# Editing a minibinder against an Actinomycetes thioesterase domain-containing protein

The target is a thioesterase domain-containing protein from Actinomycetes, or possibly one domain of it.

Target sequence: MFFGESRLTLPVRPNDLDALGHVNNAVALEYLEAGRWDWLGRQGLVHGDRMIAVVARTEIDYLAEIPRGQIEVRTSLESPSAEEFDEDDLTFRARFRQRLHLPEVARPAVDALVTVAFLDADQRCLVSMQDFLAASAVSR

Starting binder and first reference: SRRRRRKRVEIFFPYGGGVGVERTDDPNEILFYAFTEEQAKRQLENFRRFSKNKRVVSAEIYKDEETGLFVLRLELERIRPEER

Co-folded model of the target and the binder:
Amino acid sequence: MFFGESRLTLPVRPNDLDALGHVNNAVALEYLEAGRWDWLGRQGLVHGDRMIAVVARTEIDYLAEIPRGQIEVRTSLESPSAEEFDEDDLTFRARFRQRLHLPEVARPAVDALVTVAFLDADQRCLVSMQDFLAASAVSR
Amino acid sequence: SRRRRRKRVEIFFPYGGGVGVERTDDPNEILFYAFTEEQAKRQLENFRRFSKNKRVVSAEIYKDEETGLFVLRLELERIRPEER
């Protein structure tokens, strides 16, 4: 399992901006979501329709305005850590630390802690992260 | 009492069933919370179907009068990898 930080560069499009020429606060959440999918893709997961990852909580700080151009989404799993993760146990909550960075700017424009749960979409049931990963893994 | 810790109930509602999960000091105990008894039963059926690492030893569904939520309490045992 990958426990590192992923980095995804996205364009900031004209439609992403508010009337002041800066990224709408709600659109920032869309960039974070793309970063989480990029991070999950590094696990070798195939996106499926049955087992889904859903956001249960977002704690977000808006630290600087994001203009048109590019943004880098940085995503890591804060909980469980590599040391805490046990593939023989049941984990129902994953917490992602995510940051949005302007090009060549060290200080993030957004800093978020995103809590994710896992569901069976058909039955609307909680599933463990271990079962989600097993069900979503790329076959040989 | 000080060595015994309850995990915080986290309700994950976005898709109609509105459920939470609580873990205790016992790694083989899980409490699932649901708005309806039907959802609690679906949670049990789903867990039995998809859990690869834990087997259900006992299951109980009851209504928590304080919260109004239905509770599915599971007692589990580990399935060793060699048992497939």
């Amino acid at each position: 399992m990958f426990f590192g930080e992923s980095r995804l560069t996205l364009p900031v499009r004209p439609n992403d901006l508010d009337a002041l020429g800066h990224v709408n606060n709600a659109v920032a959440l869309e960039y974070l979501e793309a970063g989480r999918w990029d991070w999950l893709g590094r696990q070798g997961l195939v996106h499926g329709d049955r087992m889904i990852a859903v956001v249960a909580r977002t704690e977000i700080d808006y630290l600087a305005e994001i203009p048109r151009g590019q943004i880098e989404v940085r995503t890591s799993l804060e909980s469980p850590s590599a040391e805490e993760f046990d593939e023989d146990d049941l984990t129902f909550r994953a917490r992602f630390r995510q940051r949005l960075h302007l090009p060549e700017v060290a200080r993030p424009a957004v800093d978020a802690l995103v809590t994710v749960a896992f569901l069976d979409a058909d039955q609307r049931c909680l599933v463990s992260m271990q079962d989600f990963l097993a069900a979503s893994a790329v076959s040989r | 009492s000080r060595r015994r810790r309850r995990k915080r109930v986290e309700i994950f509602f976005p898709y109609g069933g509105g459920v939470g999960v609580e873990r205790t000091d016992d790694p083989n105990e899980i409490l699932f919370y649901a708005f309806t008894e039907e959802q609690a039963k679906r949670q049990l059926e789903n867990f039995r179907r998809f859990s690869k690492n834990k087997r259900v030893v006992s299951a109980e569904i009851y209504k928590d009068e304080e919260t109004g939520l239905f509770v599915l309490r599971l007692e589990l045992e580990r399935i060793r990898p060699e048992e497939r």

All structures, and all calls on whether binding rises, falls or holds, are computed rather than measured.

## 1. Asn53Ile and Lys54Gly

The binder's loop residue Asn53 hydrogen-bonds to the backbone of target Glu87 and touches Asp88, while binder Lys54 rests on target Leu90. Predicted affinity is about unchanged, so the starting design remains the reference. Gly54 has no steady partner, but Ile53 now reaches Leu90, which may compensate.

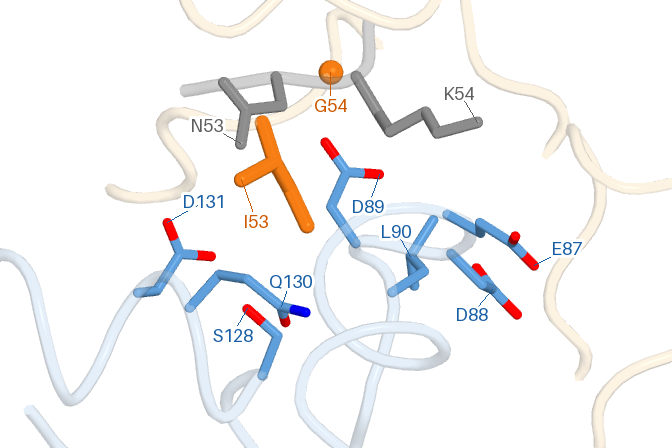
Asn53Ile and Lys54Gly near target Glu87, Asp88 and Leu90, with old side chains gray, new ones orange and target residues blue. Only one of the repeated predictions is pictured each time, with dashes for its possible hydrogen bonds; the text goes by what most predictions agree on, which may be fewer bonds.

## 2. Pro14Arg and Phe32Gln

Binder Pro14 grazes target Val54 from a loop, and Phe32, on the binder's third strand, covers target Phe92 and Leu126. The variant underperforms in silico and is dropped. Arg14 finds no lasting contact, and Gln32 only skims Leu126. A polar amide probably suits this hydrophobic patch poorly, though losing the rigid proline could also matter.

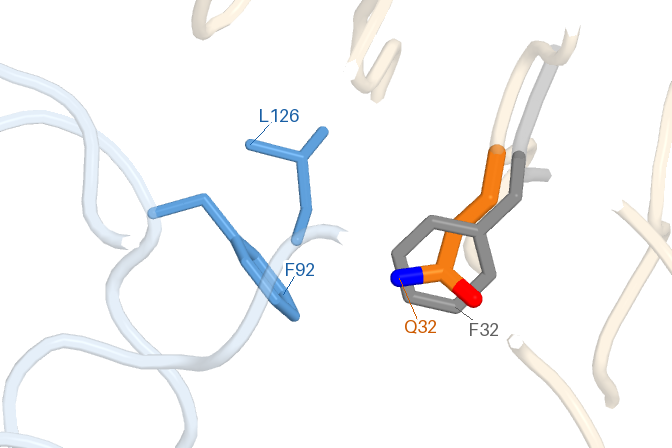
Phe32Gln beside target Phe92 and Leu126.

## 3. Phe12Tyr and Phe47Tyr

On the binder's first strand, Phe12 meets target Ala56, Ala117 and Leu126; on its helix, Phe47 meets target Leu90. Adding both hydroxyls is predicted to impair binding, and neither is kept. Tyr47 also reaches target Phe92. Tyr12 hydrogen-bonds to target Arg93 and touches Thr115 but leaves Ala117 and Leu126, suggesting that the polar contact does not repay the lost hydrophobic packing.

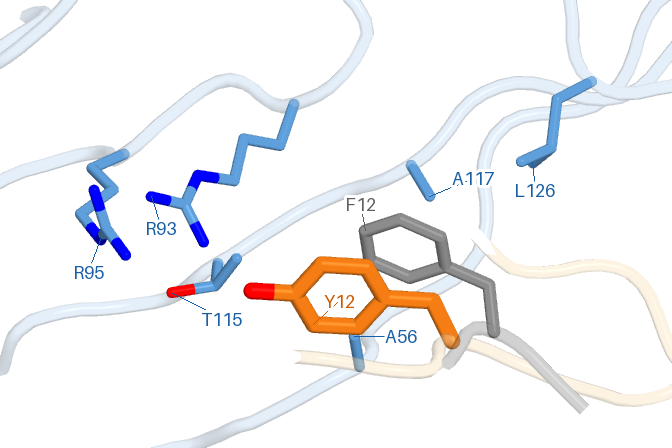
Phe12Tyr among target Ala56, Arg93, Thr115, Ala117 and Leu126.

## 4. Phe50Val and Arg78Glu

Phe50 of the binder's helix lies against target Arg50 and Met51, and binder Arg78 forms a salt bridge with target Asp88. The modelled interaction stays about as strong, and the reference stands. Val50 keeps Met51, while Glu78 sits near the like-charged target Asp89. Binder Arg23 switches its salt bridge from Asp89 to Asp88, perhaps cushioning the charge reversal.

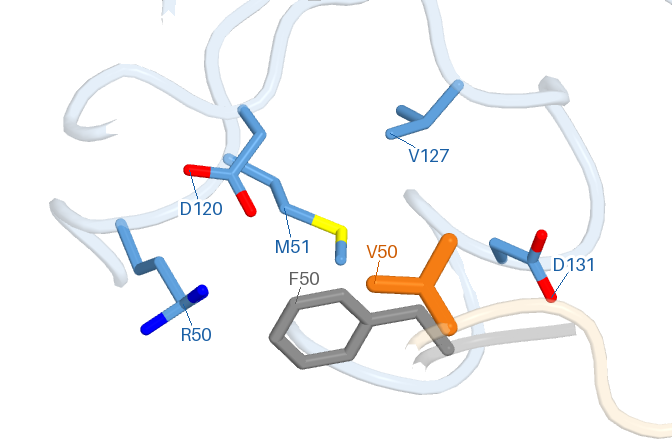
Phe50Val with target Arg50, Met51 and Asp131.

## 5. Tyr15Ile and Phe50Asp

From a binder loop, Tyr15 touches target Ile52, Val54, Leu119 and Arg124; binder Phe50 touches target Arg50 and Met51. Together the edits are expected to reduce affinity and are set aside. Ile15 merely brushes Ile52, and Asp50 lands against target Asp131. Reduced packing and repulsion between the carboxylates are both plausible costs.

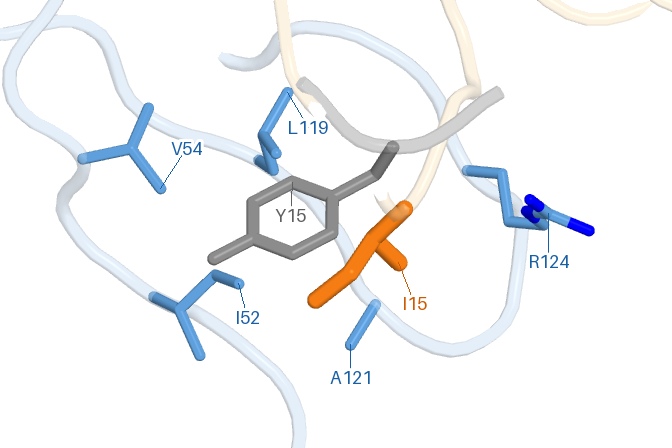
Tyr15Ile near target Ile52, Val54, Leu119 and Arg124.

## 6. Pro27Thr and Gln43Ser

Binder Pro27 lightly touches target Asp89. Gln43, on the binder's helix, rests on target Cys125 and hydrogen-bonds to the backbone of Leu126. Predicted affinity is far lower, so the reference is unchanged. The binder cannot be placed reliably, leaving its new contacts unknown. Serine may be too short to reach that backbone, and removing proline may loosen its loop.

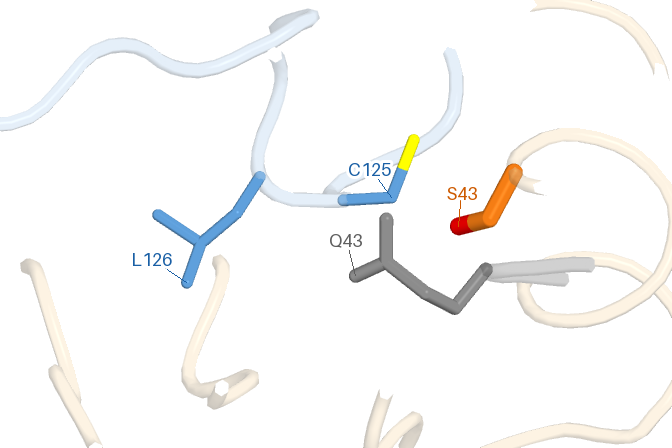
Gln43Ser with target Cys125 and Leu126.

## 7. Gly20Val and Ile30Ser

Both edits fall on binder strands, where Gly20 grazes target Leu126 and Ile30 leans on target Phe92. This variant underperforms heavily in silico and is discarded. No dependable binding arrangement emerges. Serine presumably offers the aromatic ring little hydrophobic surface, while valine could crowd a site that had no side chain.

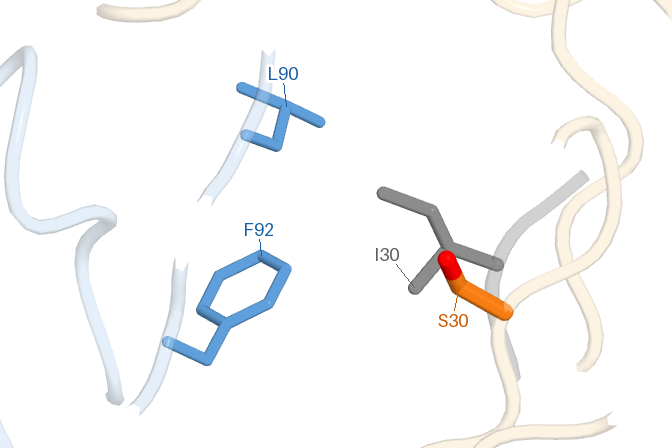
Ile30Ser with target Leu90 and Phe92.

## 8. Gly16His and Phe32Trp

Binder Gly16 just reaches target Arg124, and binder Phe32 spans target Phe92 and Leu126. The modelled interaction gets much weaker, and both edits are dropped. His16 touches target Val54. Trp32 holds Phe92 but loses Leu126, as does binder Val19. The larger ring may fit the patch badly, although histidine could also be distorting the loop.

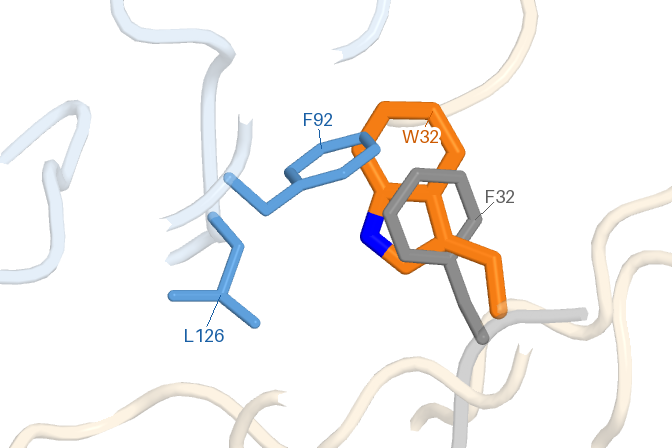
Phe32Trp beside target Phe92 and Leu126.

## 9. Glu10Met and Asn46Leu

Glu10, on the binder's first strand, forms a salt bridge with target Arg93. Asn46, on its helix, hydrogen-bonds to target Asp120 and touches Cys125. The pair is predicted to impair binding and is not retained. Met10 has no stable target contact, and Leu46 keeps only Cys125. The missing salt bridge or the thinner packing at position 46 could be responsible.

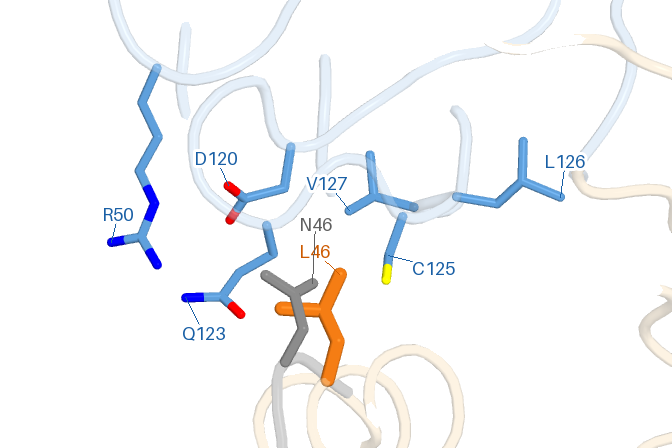
Asn46Leu near target Asp120, Cys125 and Val127.

## 10. Gln43His and Leu76Asp

Binder Gln43 engages target Cys125 and the Leu126 backbone, whereas Leu76, on the binder's fifth strand, hardly reaches target Leu90. Predicted affinity is much lower, and the reference stays. His43 preserves both interactions and Asp76 remains marginal, so the contacts do not explain the result. One possibility is that a charge at position 76 destabilizes the binder's own fold.

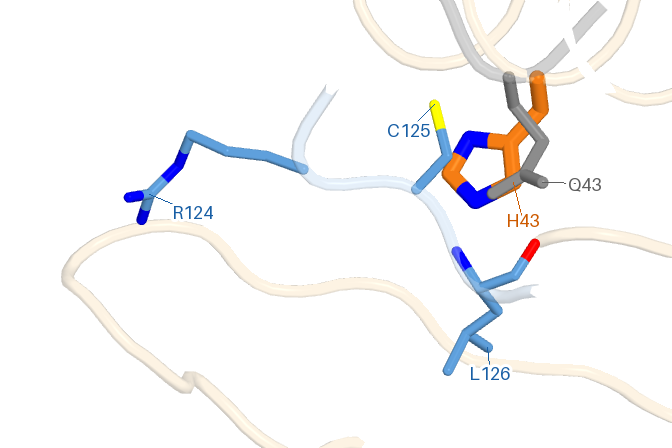
Gln43His alongside target Arg124, Cys125 and Leu126.

## 11. Ile30Phe and Gln43Phe

Phenylalanine replaces binder Ile30, which touches target Phe92, and binder Gln43, which contacts target Cys125 and Leu126. These edits are expected to reduce affinity sharply and go no further. The binder's position is too uncertain to assign contacts. Phe43 cannot form a side-chain hydrogen bond to the target backbone, and either ring may be too bulky.

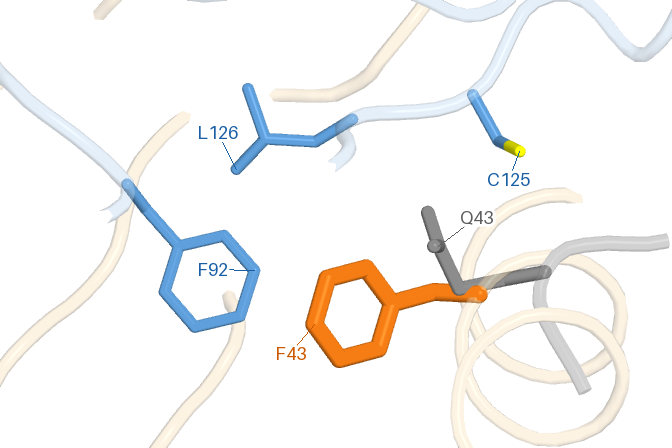
Gln43Phe with target Phe92, Cys125 and Leu126.

## 12. Phe12Asn and Asn46Lys

In the reference, Phe12 covers target Ala56, Ala117 and Leu126, and binder Asn46 meets target Asp120 and Cys125. The modelled interaction gets weaker, so neither edit is kept. Asn12 retains only Ala56. Lys46 gains a salt bridge to Asp120 and touches target Val127, but also approaches target Arg50. That repulsion and the lost aromatic packing may outweigh the gains.

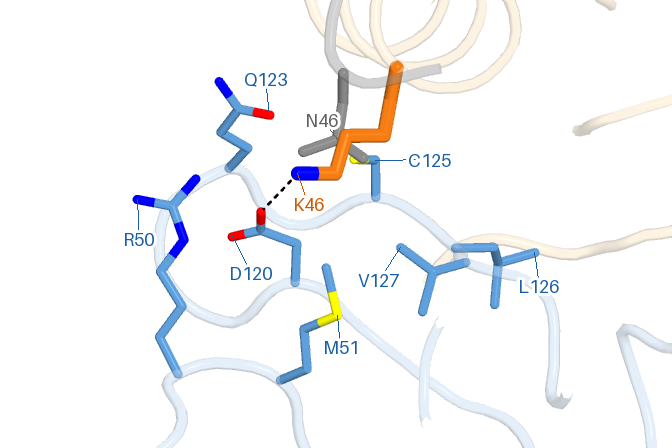
Asn46Lys among target Arg50, Asp120, Cys125 and Val127.

## 13. Tyr15Asn and Gln43Leu

Binder Tyr15 lies across target Ile52, Val54, Leu119 and Arg124, and binder Gln43 bonds to the backbone of target Leu126. The variant underperforms by a wide margin in silico and is set aside. It yields no trustworthy bound structure. Leucine lacks the polar group for that hydrogen bond, a likely cost, and asparagine offers less packing surface than tyrosine.

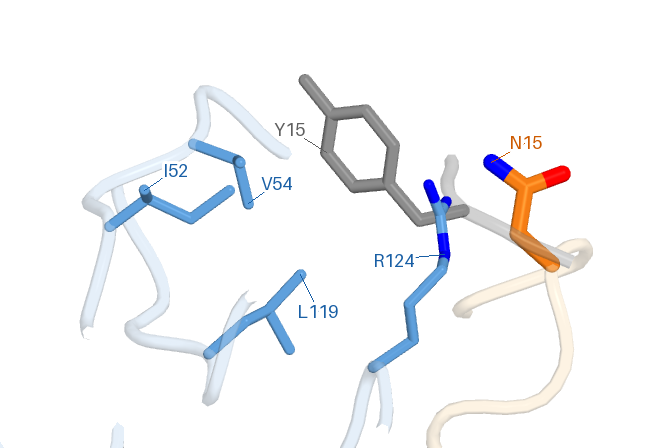
Tyr15Asn with target Ile52, Val54, Leu119 and Arg124.

## 14. Glu10Arg and Phe50Ala

Binder Glu10 pairs with target Arg93, while binder Phe50 rests on target Arg50 and Met51. With both edits, predicted affinity is lower, and the reference holds. Arg10 makes no steady contact, and Ala50 only grazes target Asp131. Arginine cannot replace the salt bridge to Arg93, and alanine may be too small to reach Met51; either could contribute.

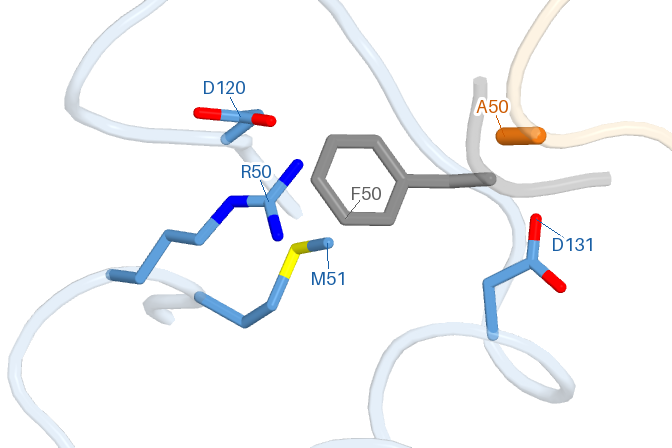
Phe50Ala near target Arg50, Met51 and Asp131.

## 15. Asn46Phe and Ser51Thr

Binder Asn46 contacts target Asp120 and Cys125, and Ser51, just past the binder's helix, brushes target Asp131. The variant outperforms the reference in silico and replaces it, carrying both edits forward. Phe46 gives up the hydrogen bond to Asp120 but spreads over target Met51, Asp120, Cys125 and Val127. Thr51 hydrogen-bonds to Asp131 and touches target Leu90. The broad ring and threonine's combination of hydroxyl and methyl both plausibly help, though their effects cannot be separated.

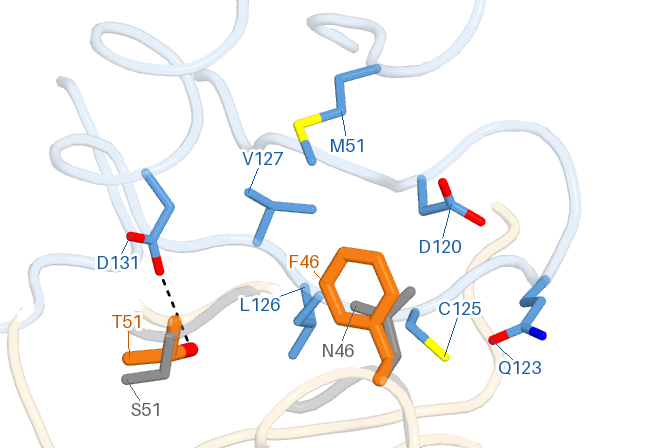
Asn46Phe and Ser51Thr with target Met51, Asp120, Cys125, Val127 and Asp131.

## 16. Gly16Asp and Phe50Val

In the new reference, Gly16 makes a backbone hydrogen bond to target Arg124, and binder Phe50 touches target Met51. The edits are predicted to improve binding, and this variant becomes the reference. Asp16 only skims Arg124, and Val50 scarcely meets target Met51 and Asp131, so the contacts leave the gain unexplained. Longer-range attraction between Asp16 and Arg124 might contribute.

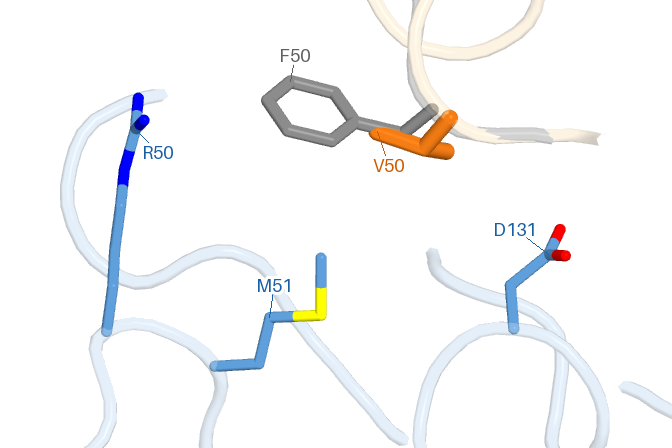
Phe50Val beside target Arg50, Met51 and Asp131.

## 17. Val21Pro and Phe46Leu

Val21, on the binder's second strand, sits against target Phe92 and Leu126; binder Phe46 covers target Asp120, Cys125 and Val127. The modelled interaction gets far weaker, and the edits are discarded. Leu46 keeps the same partners, but Pro21 loses Leu126, and binder Phe12 and Pro14 leave target Ala117. Proline lacks a backbone NH and may distort the strand, although the smaller side chain at 46 could share the cost.

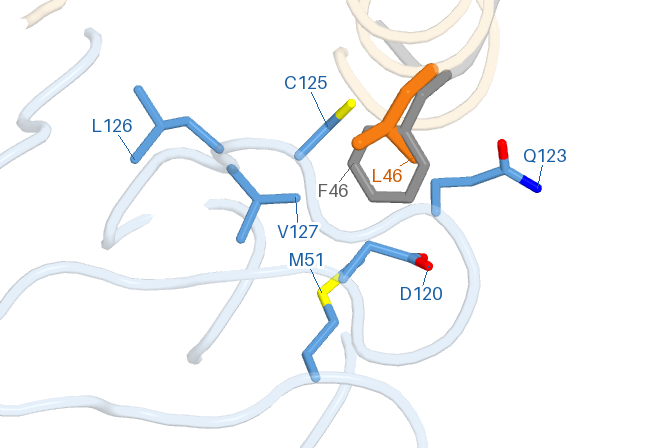
Phe46Leu near target Asp120, Cys125 and Val127.

## The best design

Variant 16 is the overall best. It carries Gly16Asp, Asn46Phe, Phe50Val and Ser51Thr, its interface is confidently modelled, and its predicted affinity is far higher than the starting design's.

Final sequence: SRRRRRKRVEIFFPYDGGVGVERTDDPNEILFYAFTEEQAKRQLEFFRRVTKNKRVVSAEIYKDEETGLFVLRLELERIRPEER

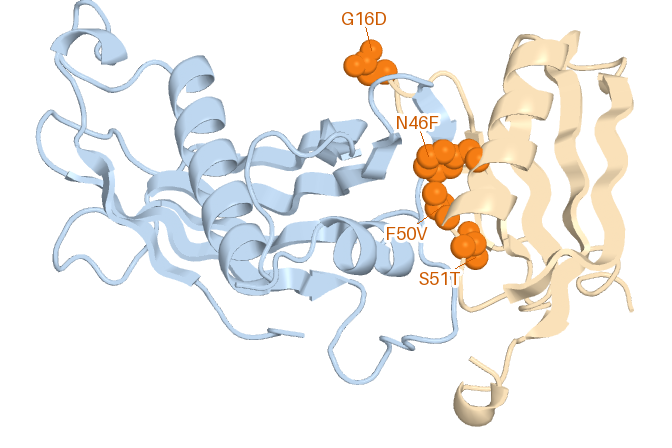
The final complex, with the target pale blue, the binder pale orange and side chains that differ from the start as orange spheres.

## What this target wants from a binder

The predictions favor hydrophobic cover for target Leu90, Phe92, Ala117 and Leu126, supplied by binder Phe12, Pro14, Val19, Val21, Ile30, Phe32 and Phe47. Along the binder's helix and the following loop, they favor Gln43 for its hydrogen bond to the target backbone, and an aromatic Phe46 together with a small, hydrogen-bonding Thr51. Valine suffices at 50. Basic binder residues Arg23, Arg78 and Arg84 complement target Asp88 and Asp89.

Because the edits come in pairs, cautions about single binder positions are inferences. The predictions argue against polar replacements at 12, 30 and 32, larger side chains at those same sites, proline at 21, and aspartate at 50 or 76. Variants replacing Glu10 or Tyr15 also fare worse, though neither is among the final design's main contacts. Most consistently, they favor keeping Gln43, since every variant that replaces it has far lower predicted affinity.